Binder variants against the Bet v I/Major latex protein domain-containing protein

The target was the Bet v I/Major latex protein domain-containing protein from Bdelloidea, or possibly one domain of it.

Target sequence: MSSDDTVGLGVRAPERINAPFDRVWAVMIDKMYNTSKYLPVHNVKTEDRSPTHVYREMTIGSDKIIKEDIYLDKDSGTIRCDVIGADEIHFNKFHKNADEQVLEYWMENSKGERIPWNAPKSVVLKAMKITKEMAEKETD

Starting minibinder sequence: GKLSLEEAKKLGKKYIKKLRELQKDRPELEIIDLEAFEKTLQYAFKEGGKALDALKNKLENAVMEAMIVEDPELKKAAKEFVEFLKRFVKMLQ

A model of the two together, with the target as the first chain:
């Protein structure tokens, strides 16, 4: 098994989240609606289309507007964000097996193939740490 | 003022060197992906307008990285680098 084969194909959180899955999922949903609490973005707007489908629009960087169709699969712990107008799908997954308990973010093209991660790794890792802190803070 | 290609090369080298020195031997400060920026800058210096999309993408990354930097000195340098990138993008448009 070569670590070189997986370099650049996503970000797996370096630390486990010590909280029940339902708490972690609630924080992941909070991030979807209140994205600026986790990422350096602004003008976040959402529209609920169904219990498992949300449209989101936000501004990243200087003035780049990102529009997404977001699909929720709680059973698998996965949030799928289809970037409208691009061949780019973002996945946010919490691996809920007891010996994992970690977040993973990766990207795929429309053919379902993983593509190189092109977002700032440090920004994503900070968002993962905030998610961990929020989930663990609310755990009794 | 307006940015020439020769000025862009000089400023790009200056900002990368400064950011590298500020992040040196401080793993907690390795927020800015300097290697990726160096590659994109060299591409833009060589290919001009063909590199515009790549440079715009790296500008967006630099803005996001600068926003999460907490160290005051690194944050100031990162913001200056962002302003340089904005000028370089404008020059290539």
């Amino acid at each position: 098994m070569s670590s070189d084969d997986t370099v650049g194909l996503g970000v797996r959180a370096p630390e486990r989240i010590n909280a029940p899955f339902d708490r972690v999922w609630a924080v992941m949903i909070d991030k979807m609606y209140n994205t600026s609490k986790y990422l350096p973005v602004h003008n976040v707007k959402t529209e609920d289309r169904s219990p498992t489908h949300v449209y989101r629009e936000m501004t990243i960087g200087s003035d780049k507007i990102i529009k997404e169709d977001i699909y929720l699969d709680k059973d698998s712990g996965t949030i799928r964000c289809d970037v409208i107008g691009a061949d780019e799908i973002h996945f946010n997954k919490f691996h809920k097996n007891a010996d994992e308990q970690v977040l993973e973010y990766w990207m795929e093209n429309s053919k379902g193939e993983r593509i190189p991660w092109n977002a700032p790794k440090s920004v994503v890792l900070k968002a993962m740490k905030i998610t961990k802190e929020m989930a663990e803070k609310e755990t009794d | 003022g307006k940015l020439s290609l020769e000025e862009a090369k000089k400023l790009g080298k200056k900002y990368i060197k400064k950011l590298r020195e500020l992040q040196k031997d401080r793993p907690e400060l390795e927020i800015i992906d300097l290697e990726a920026f160096e590659k994109t800058l060299q591409y833009a210096f060589k290919e001009g307008g063909k590199a515009l999309d790549a440079l715009k993408n790296k500008l967006e990354n630099a803005v996001m990285e600068a926003m999460i930097v907490e160290d005051p000195e690194l944050k100031k340098a990162a913001k200056e680098f962002v302003e340089f990138l904005k000028r370089f993008v404008k020059m290539l448009q």

Nothing was measured in a lab, so every structure and outcome here is a computed prediction.

1. The first variant made the changes N61W/I68D in helix 3 of the starting binder, the initial reference. N61 had hydrogen-bonded to the backbone of target N118 and touched P120. I68 had rested against target P40, S122, V123 and K126, with a backbone hydrogen bond to K126. After N61W/I68D, predicted affinity was far lower, and the pair was dropped. No reliable pose emerged. A charge in a largely nonpolar patch or the bulky tryptophan could have been responsible.

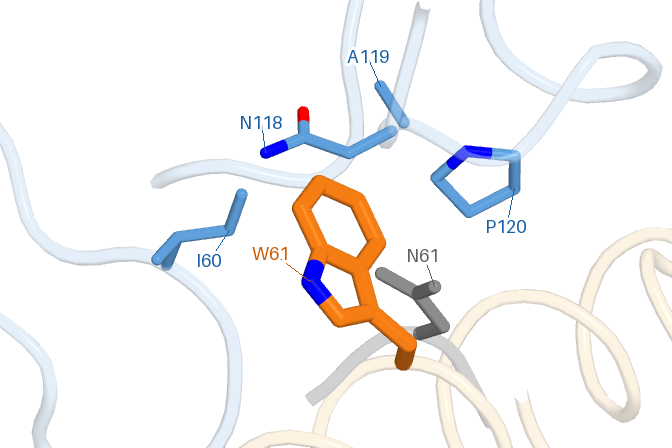
N61W, with the old side chain in gray, the new one in orange, and target I60, N118, A119 and P120 in blue. Each close-up shows one of several predicted models, with close polar atoms joined by dashes; only those that persist from model to model count as bonds in the text.

2. I31S changed a binder loop residue that had made a backbone hydrogen bond to target S122. In silico, it lowered affinity, so the reference stayed. S31 only grazed target S122, and binder I68 also lost its packing there. A larger, nonpolar side chain probably helped hold the loop where its backbone could form the bond.

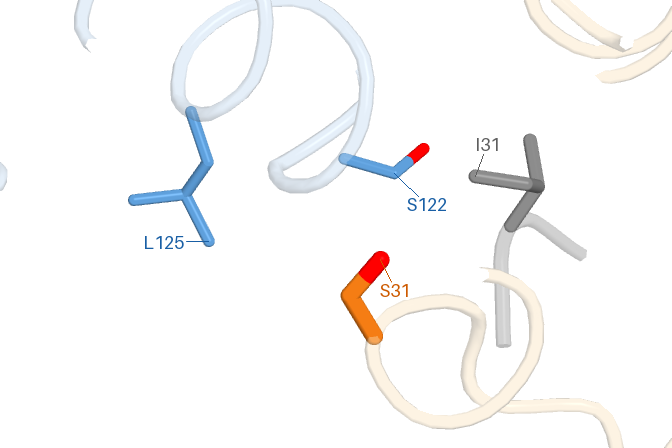
I31S near target S122 and L125, with the old binder superimposed on the new pose.

3. F37H replaced a residue in binder helix 2 that had no consistent contact with the target. Relative to the reference, it seemed to favor complex formation in the prediction, and it was carried forward. H37 made no consistent contact either. However, binder E60 gained a salt bridge with target K64, giving up its hydrogen bonds to S62 and its closeness to the negatively charged D63. The benefit was presumably indirect, perhaps through a small adjustment of the helices.

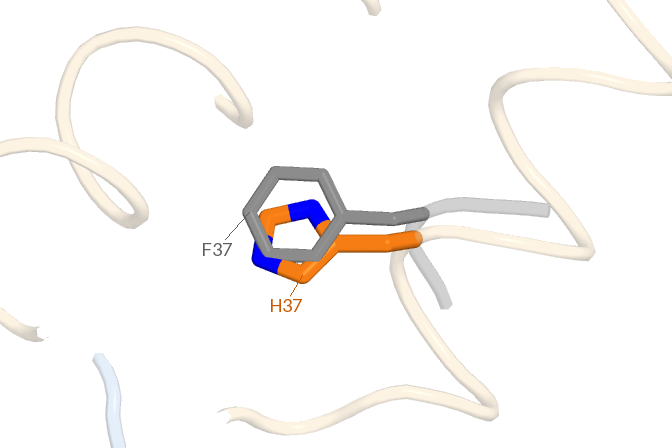
F37H, with no target residue near enough to be drawn.

4. E30Q/M67A changed the binder's loop and helix 3 together. E30 had just brushed target S122, while M67 had leaned on target P40. The pair was predicted to be favorable for binding and joined F37H in the reference. Q30 and A67 kept those same contacts, and binder M64 now also reached target I60. The smaller alanine may have let the helix settle better, or removing a negative charge may have helped, but neither change was tested alone.

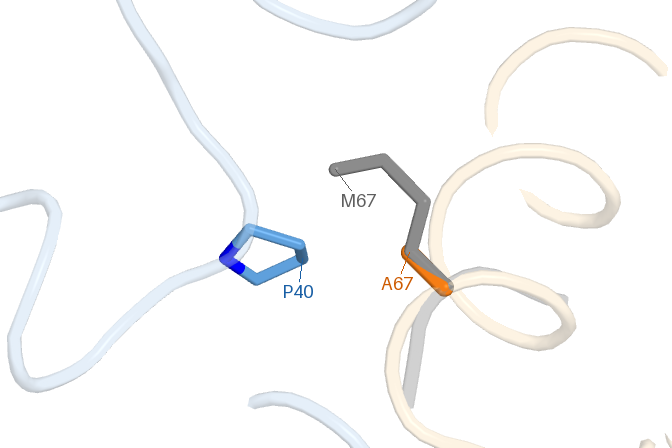
M67A beside target P40.

5. I31T/A67I came next. Binder I31 had both packing and a backbone hydrogen bond with target S122, and A67 sat against target P40. After these changes, computed affinity was much lower, and neither was kept. The binder could not be placed with confidence. Threonine may have weakened the loop as serine seemed to, and the branched isoleucine may have fitted poorly against the proline, but their shares could not be separated.

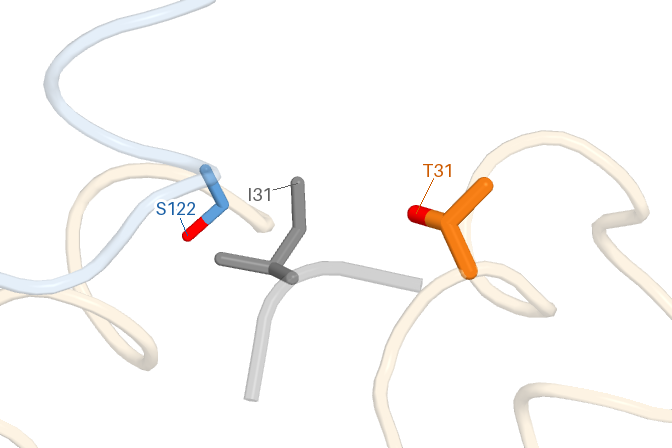
I31T near target S122, with the variant overlaid on the earlier design's pose.

6. E65W/A67G changed two residues of binder helix 3 that faced prolines: E65 lay against target P120, and A67 against target P40. In silico, the pair sharply reduced affinity and was discarded. There was no dependable complex to inspect. Tryptophan might have been a poor substitute for a flexible, charged side chain, and glycine tends to destabilize helices, so either could have contributed.

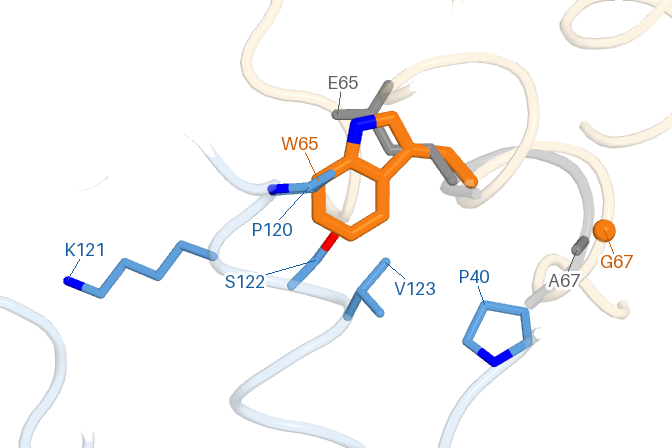
E65W/A67G overlaid on the earlier design's pose, with target P40, P120, K121, S122 and V123.

7. V63N/E65V made one helix 3 position polar and another nonpolar. Binder V63 had touched target G61, and E65 had touched target P120. Relative to the reference, the modelled pair seemed to strongly disfavor complex formation and was set aside. Its binding geometry was too uncertain to read. Lost nonpolar packing at 63 and lost charge at 65 were both plausible causes, and both new residues are also weak helix formers.

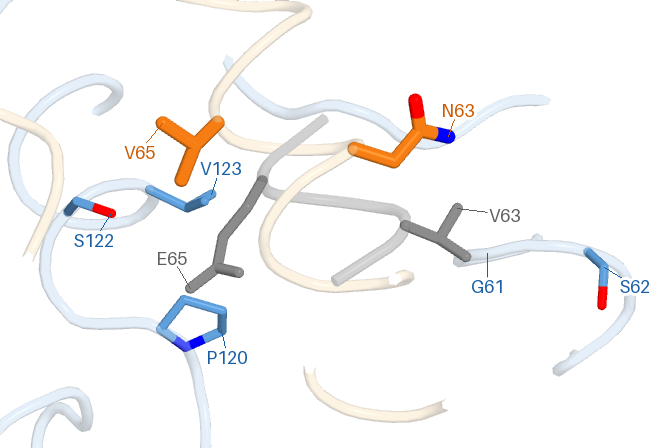
V63N/E65V with target G61, S62, P120, S122 and V123.

8. E60R reversed the charge of a binder helix 3 residue that had lain against target K64 and formed a salt bridge with it. The change was predicted to be unfavorable for binding and was not kept. R60 touched target I60 and K64, putting two positive charges close together. Binder D33 also came up against target D5, pairing two negative charges. Replacing attraction with repulsion likely explained the loss.

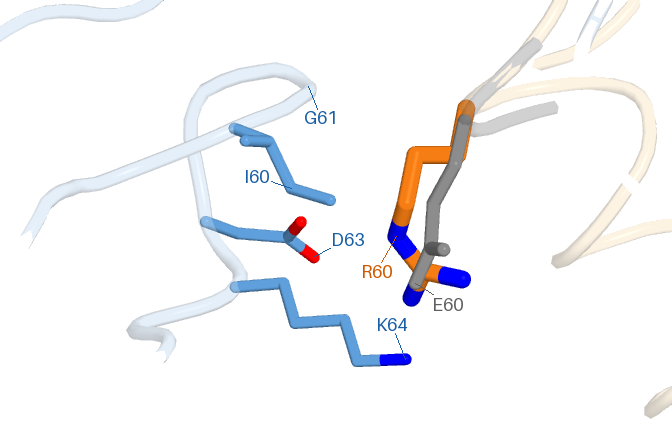
E60R among target I60, G61, D63 and K64.

9. I31L swapped in an isomer at the binder loop position that touched target S122 and hydrogen-bonded to it through the backbone. After I31L, expected affinity was about the same, so the reference retained isoleucine. L31 preserved both interactions. Taken with the serine result, this suggested that nonpolar bulk mattered more here than the exact branching.

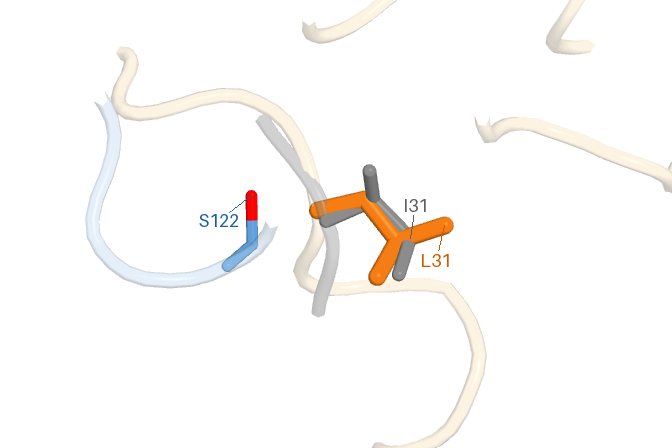
I31L next to target S122.

10. E65L changed only the binder glutamate that rested on target P120. In silico, it lowered affinity greatly and was rejected. L65 still touched that proline, but the pose shifted. Binder I31 lost its hydrogen bond to target S122, and binder E60 lost both its packing and its salt bridge with target K64. Glutamate may have helped set the binder's orientation, although its own contacts did not reveal how.

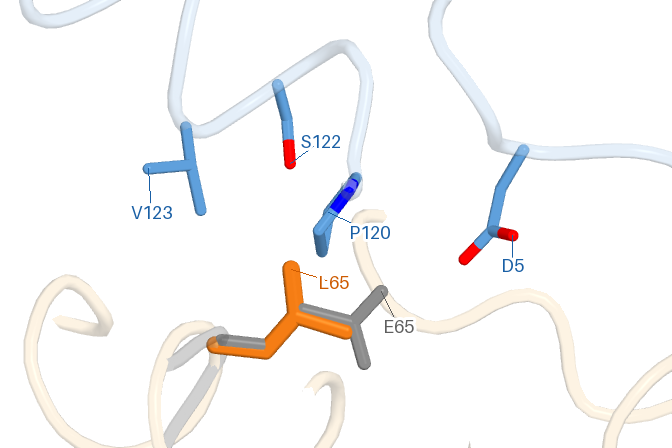
E65L with target D5, P120, S122 and V123.

11. E60D shortened the acidic binder side chain that had packed and formed a salt bridge with target K64. Relative to the reference, it appeared to favor formation of the computed complex, and it was carried forward. D60 lay against target G61 and hydrogen-bonded to the backbone of S62. Binder L59 gained contact with target S62, while binder M64 lost contact with target I60. The shorter acid probably fitted this target loop well enough to outweigh losing the salt bridge.

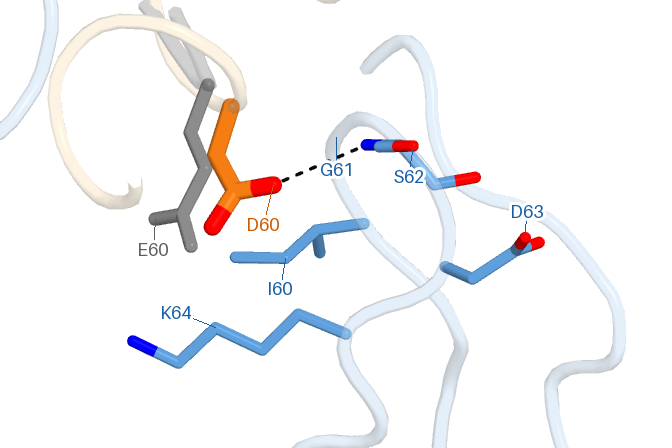
E60D alongside target I60, G61, S62, D63 and K64.

12. M64W put an aromatic ring on binder helix 3, where methionine had spanned target P40 and P120. The change was predicted to be highly unfavorable for binding, and methionine stayed. No trustworthy pose was obtained. A flexible chain can adapt to the space between two proline rings, whereas the large, rigid indole probably could not fit.

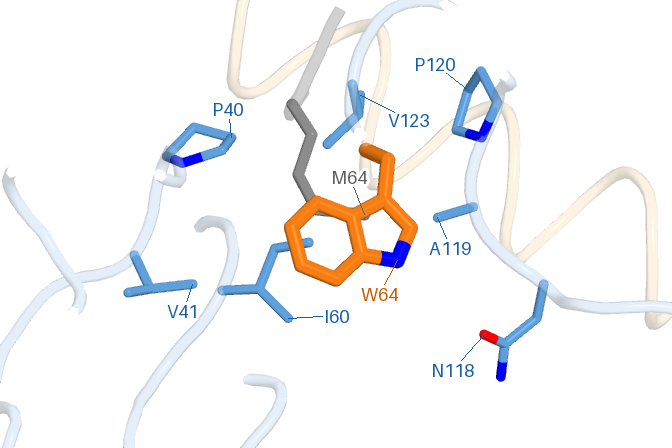
M64W amid target P40, V41, I60, N118, A119, P120 and V123.

13. V63N was now tried alone, at a binder position that touched target G61 and S62. After V63N, modelled affinity was lower, and valine was retained. N63 touched only target G61. Binder L59 and D60 lost their contacts with that loop, D60 paired with target K64 instead, and binder M64 regained target I60. Valine's compact nonpolar surface likely supported the close fit along the loop.

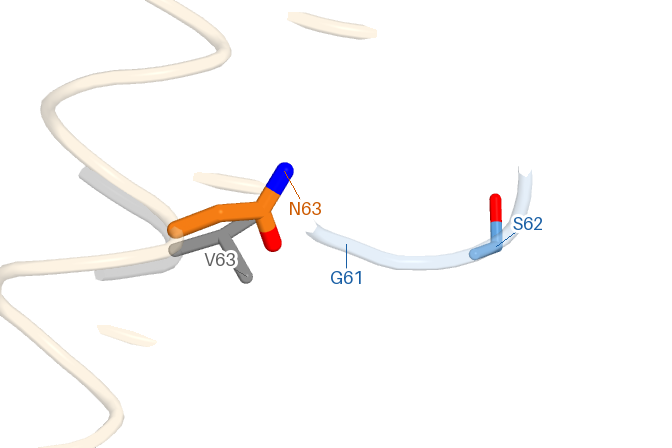
V63N facing target G61 and S62.

14. K86A trimmed a lysine in binder helix 4 that had only glancing contact with target S62. In silico, affinity was essentially unaltered, and the reference stood. A86 had no persistent target contact, and binder V63 lost its packing against target S62. The lysine therefore seemed to contribute little, and that particular valine contact appeared dispensable.

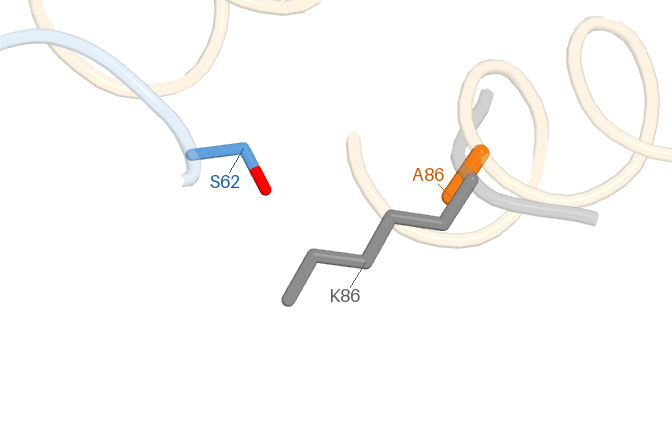
K86A near target S62.

15. N61S shortened the binder residue that had hydrogen-bonded to the backbone of target N118 and touched P120. Relative to the reference, it seemed to leave predicted complex formation about the same and was not adopted. S61 kept the proline contact without the hydrogen bond. That bond may have offered little net gain, as often happens when water can satisfy the same groups.

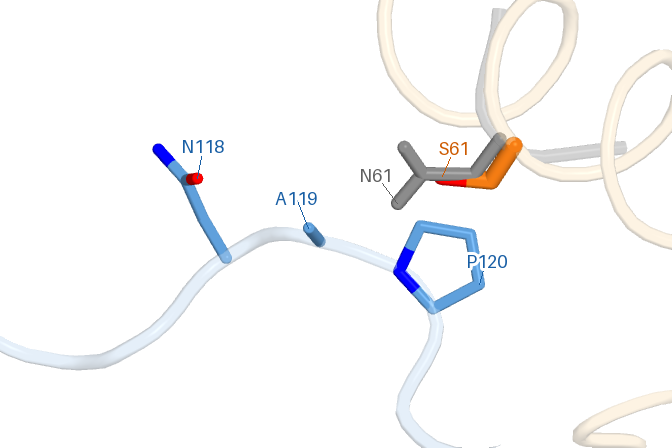
N61S with target N118, A119 and P120.

16. M64L/K86I changed binder helices 3 and 4. M64 had bridged target P40 and P120, while K86 had skimmed target S62. The pair was computed to be unfavorable for binding and was dropped. L64 touched both prolines and target I60, but the pose moved. Binder L59 and D60 lost their hold on the target's G61/S62 loop, and D60 paired with target K64. Leucine's branching was the likelier cause, given the neutral K86A result, although K86I could not be excluded.

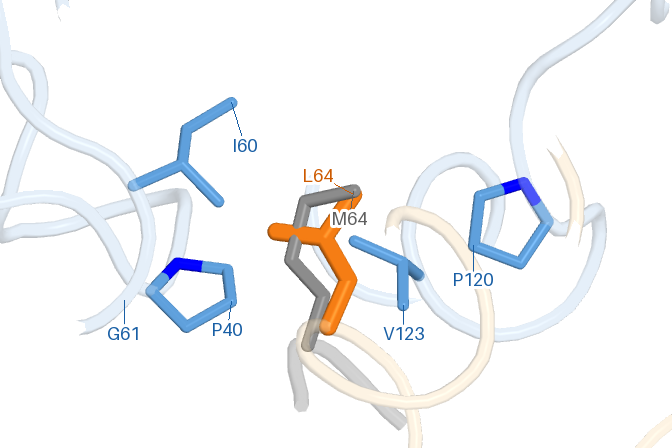
M64L among target P40, I60, G61, P120 and V123.

17. I68K placed a positive charge where the binder's isoleucine had nestled against target P40, S122, V123 and K126. After I68K, predicted affinity was far lower, and the reference was unchanged. The complex had no convincing arrangement. Lysine probably suited the nonpolar proline and valine poorly and may have been repelled by target K126. The earlier variant containing I68D was also consistent with a need for a nonpolar residue here.

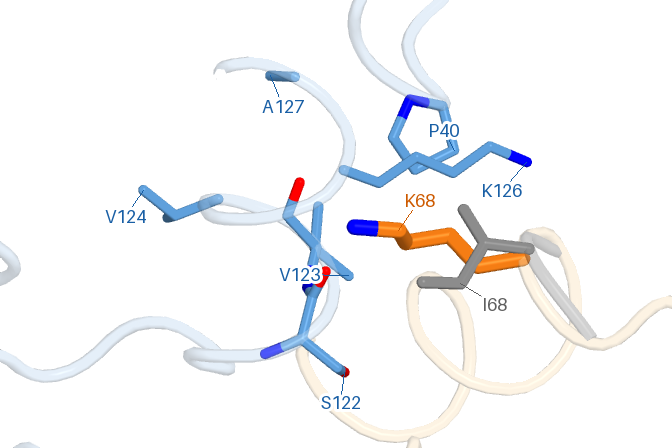
I68K overlaid on the earlier design's pose, with target P40, S122, V123, V124, K126 and A127.

18. N57T changed a residue in binder helix 3 that had made only marginal contact with target N118. It was predicted to be roughly neutral for binding and was not carried forward. T57 touched that residue just as lightly, suggesting a peripheral position where either small polar side chain would serve.

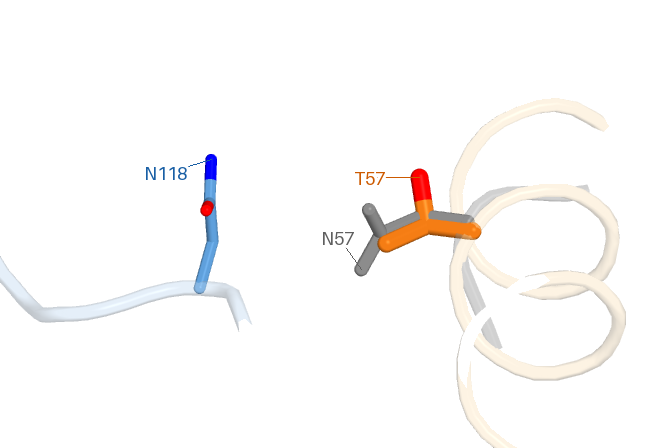
N57T beside target N118.

The best design overall was variant 11, which carried E30Q/F37H/E60D/M67A. It had a confidently modelled interface and was predicted to bind far better than the start.

Final sequence: GKLSLEEAKKLGKKYIKKLRELQKDRPELQIIDLEAHEKTLQYAFKEGGKALDALKNKLDNAVMEAAIVEDPELKKAAKEFVEFLKRFVKMLQ

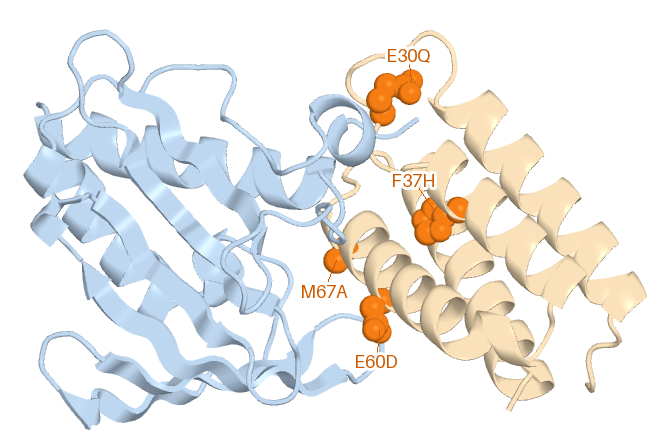
The whole final complex, with the target in pale blue, the binder in pale orange, and side chains that differ from the start as orange spheres.

For this target, the predictions favored a binder that laid helix 3 across target P40, P120 and the G61/S62 loop. They preferred flexible methionine at binder position 64 between the prolines, nonpolar isoleucine at 68 against target P40 and V123, and valine at 63. A short acid did best at binder position 60, hydrogen-bonding to the target backbone while L59 packed nearby. Glutamate was preferred at 65, and either isoleucine or leucine at 31 maintained the loop's bond to target S122. Histidine at 37 seemed to help indirectly, while Q30 and A67 were supported only as a pair. Binder positions 57, 61 and 86 tolerated threonine, serine and alanine, respectively.

The predictions argued against a positive charge at binder position 60 or 68, tryptophan at 64, leucine at 65, serine at 31 and asparagine at 63. Isoleucine or glycine at 67 and tryptophan at 61 were also suspect, though each appeared only alongside another change.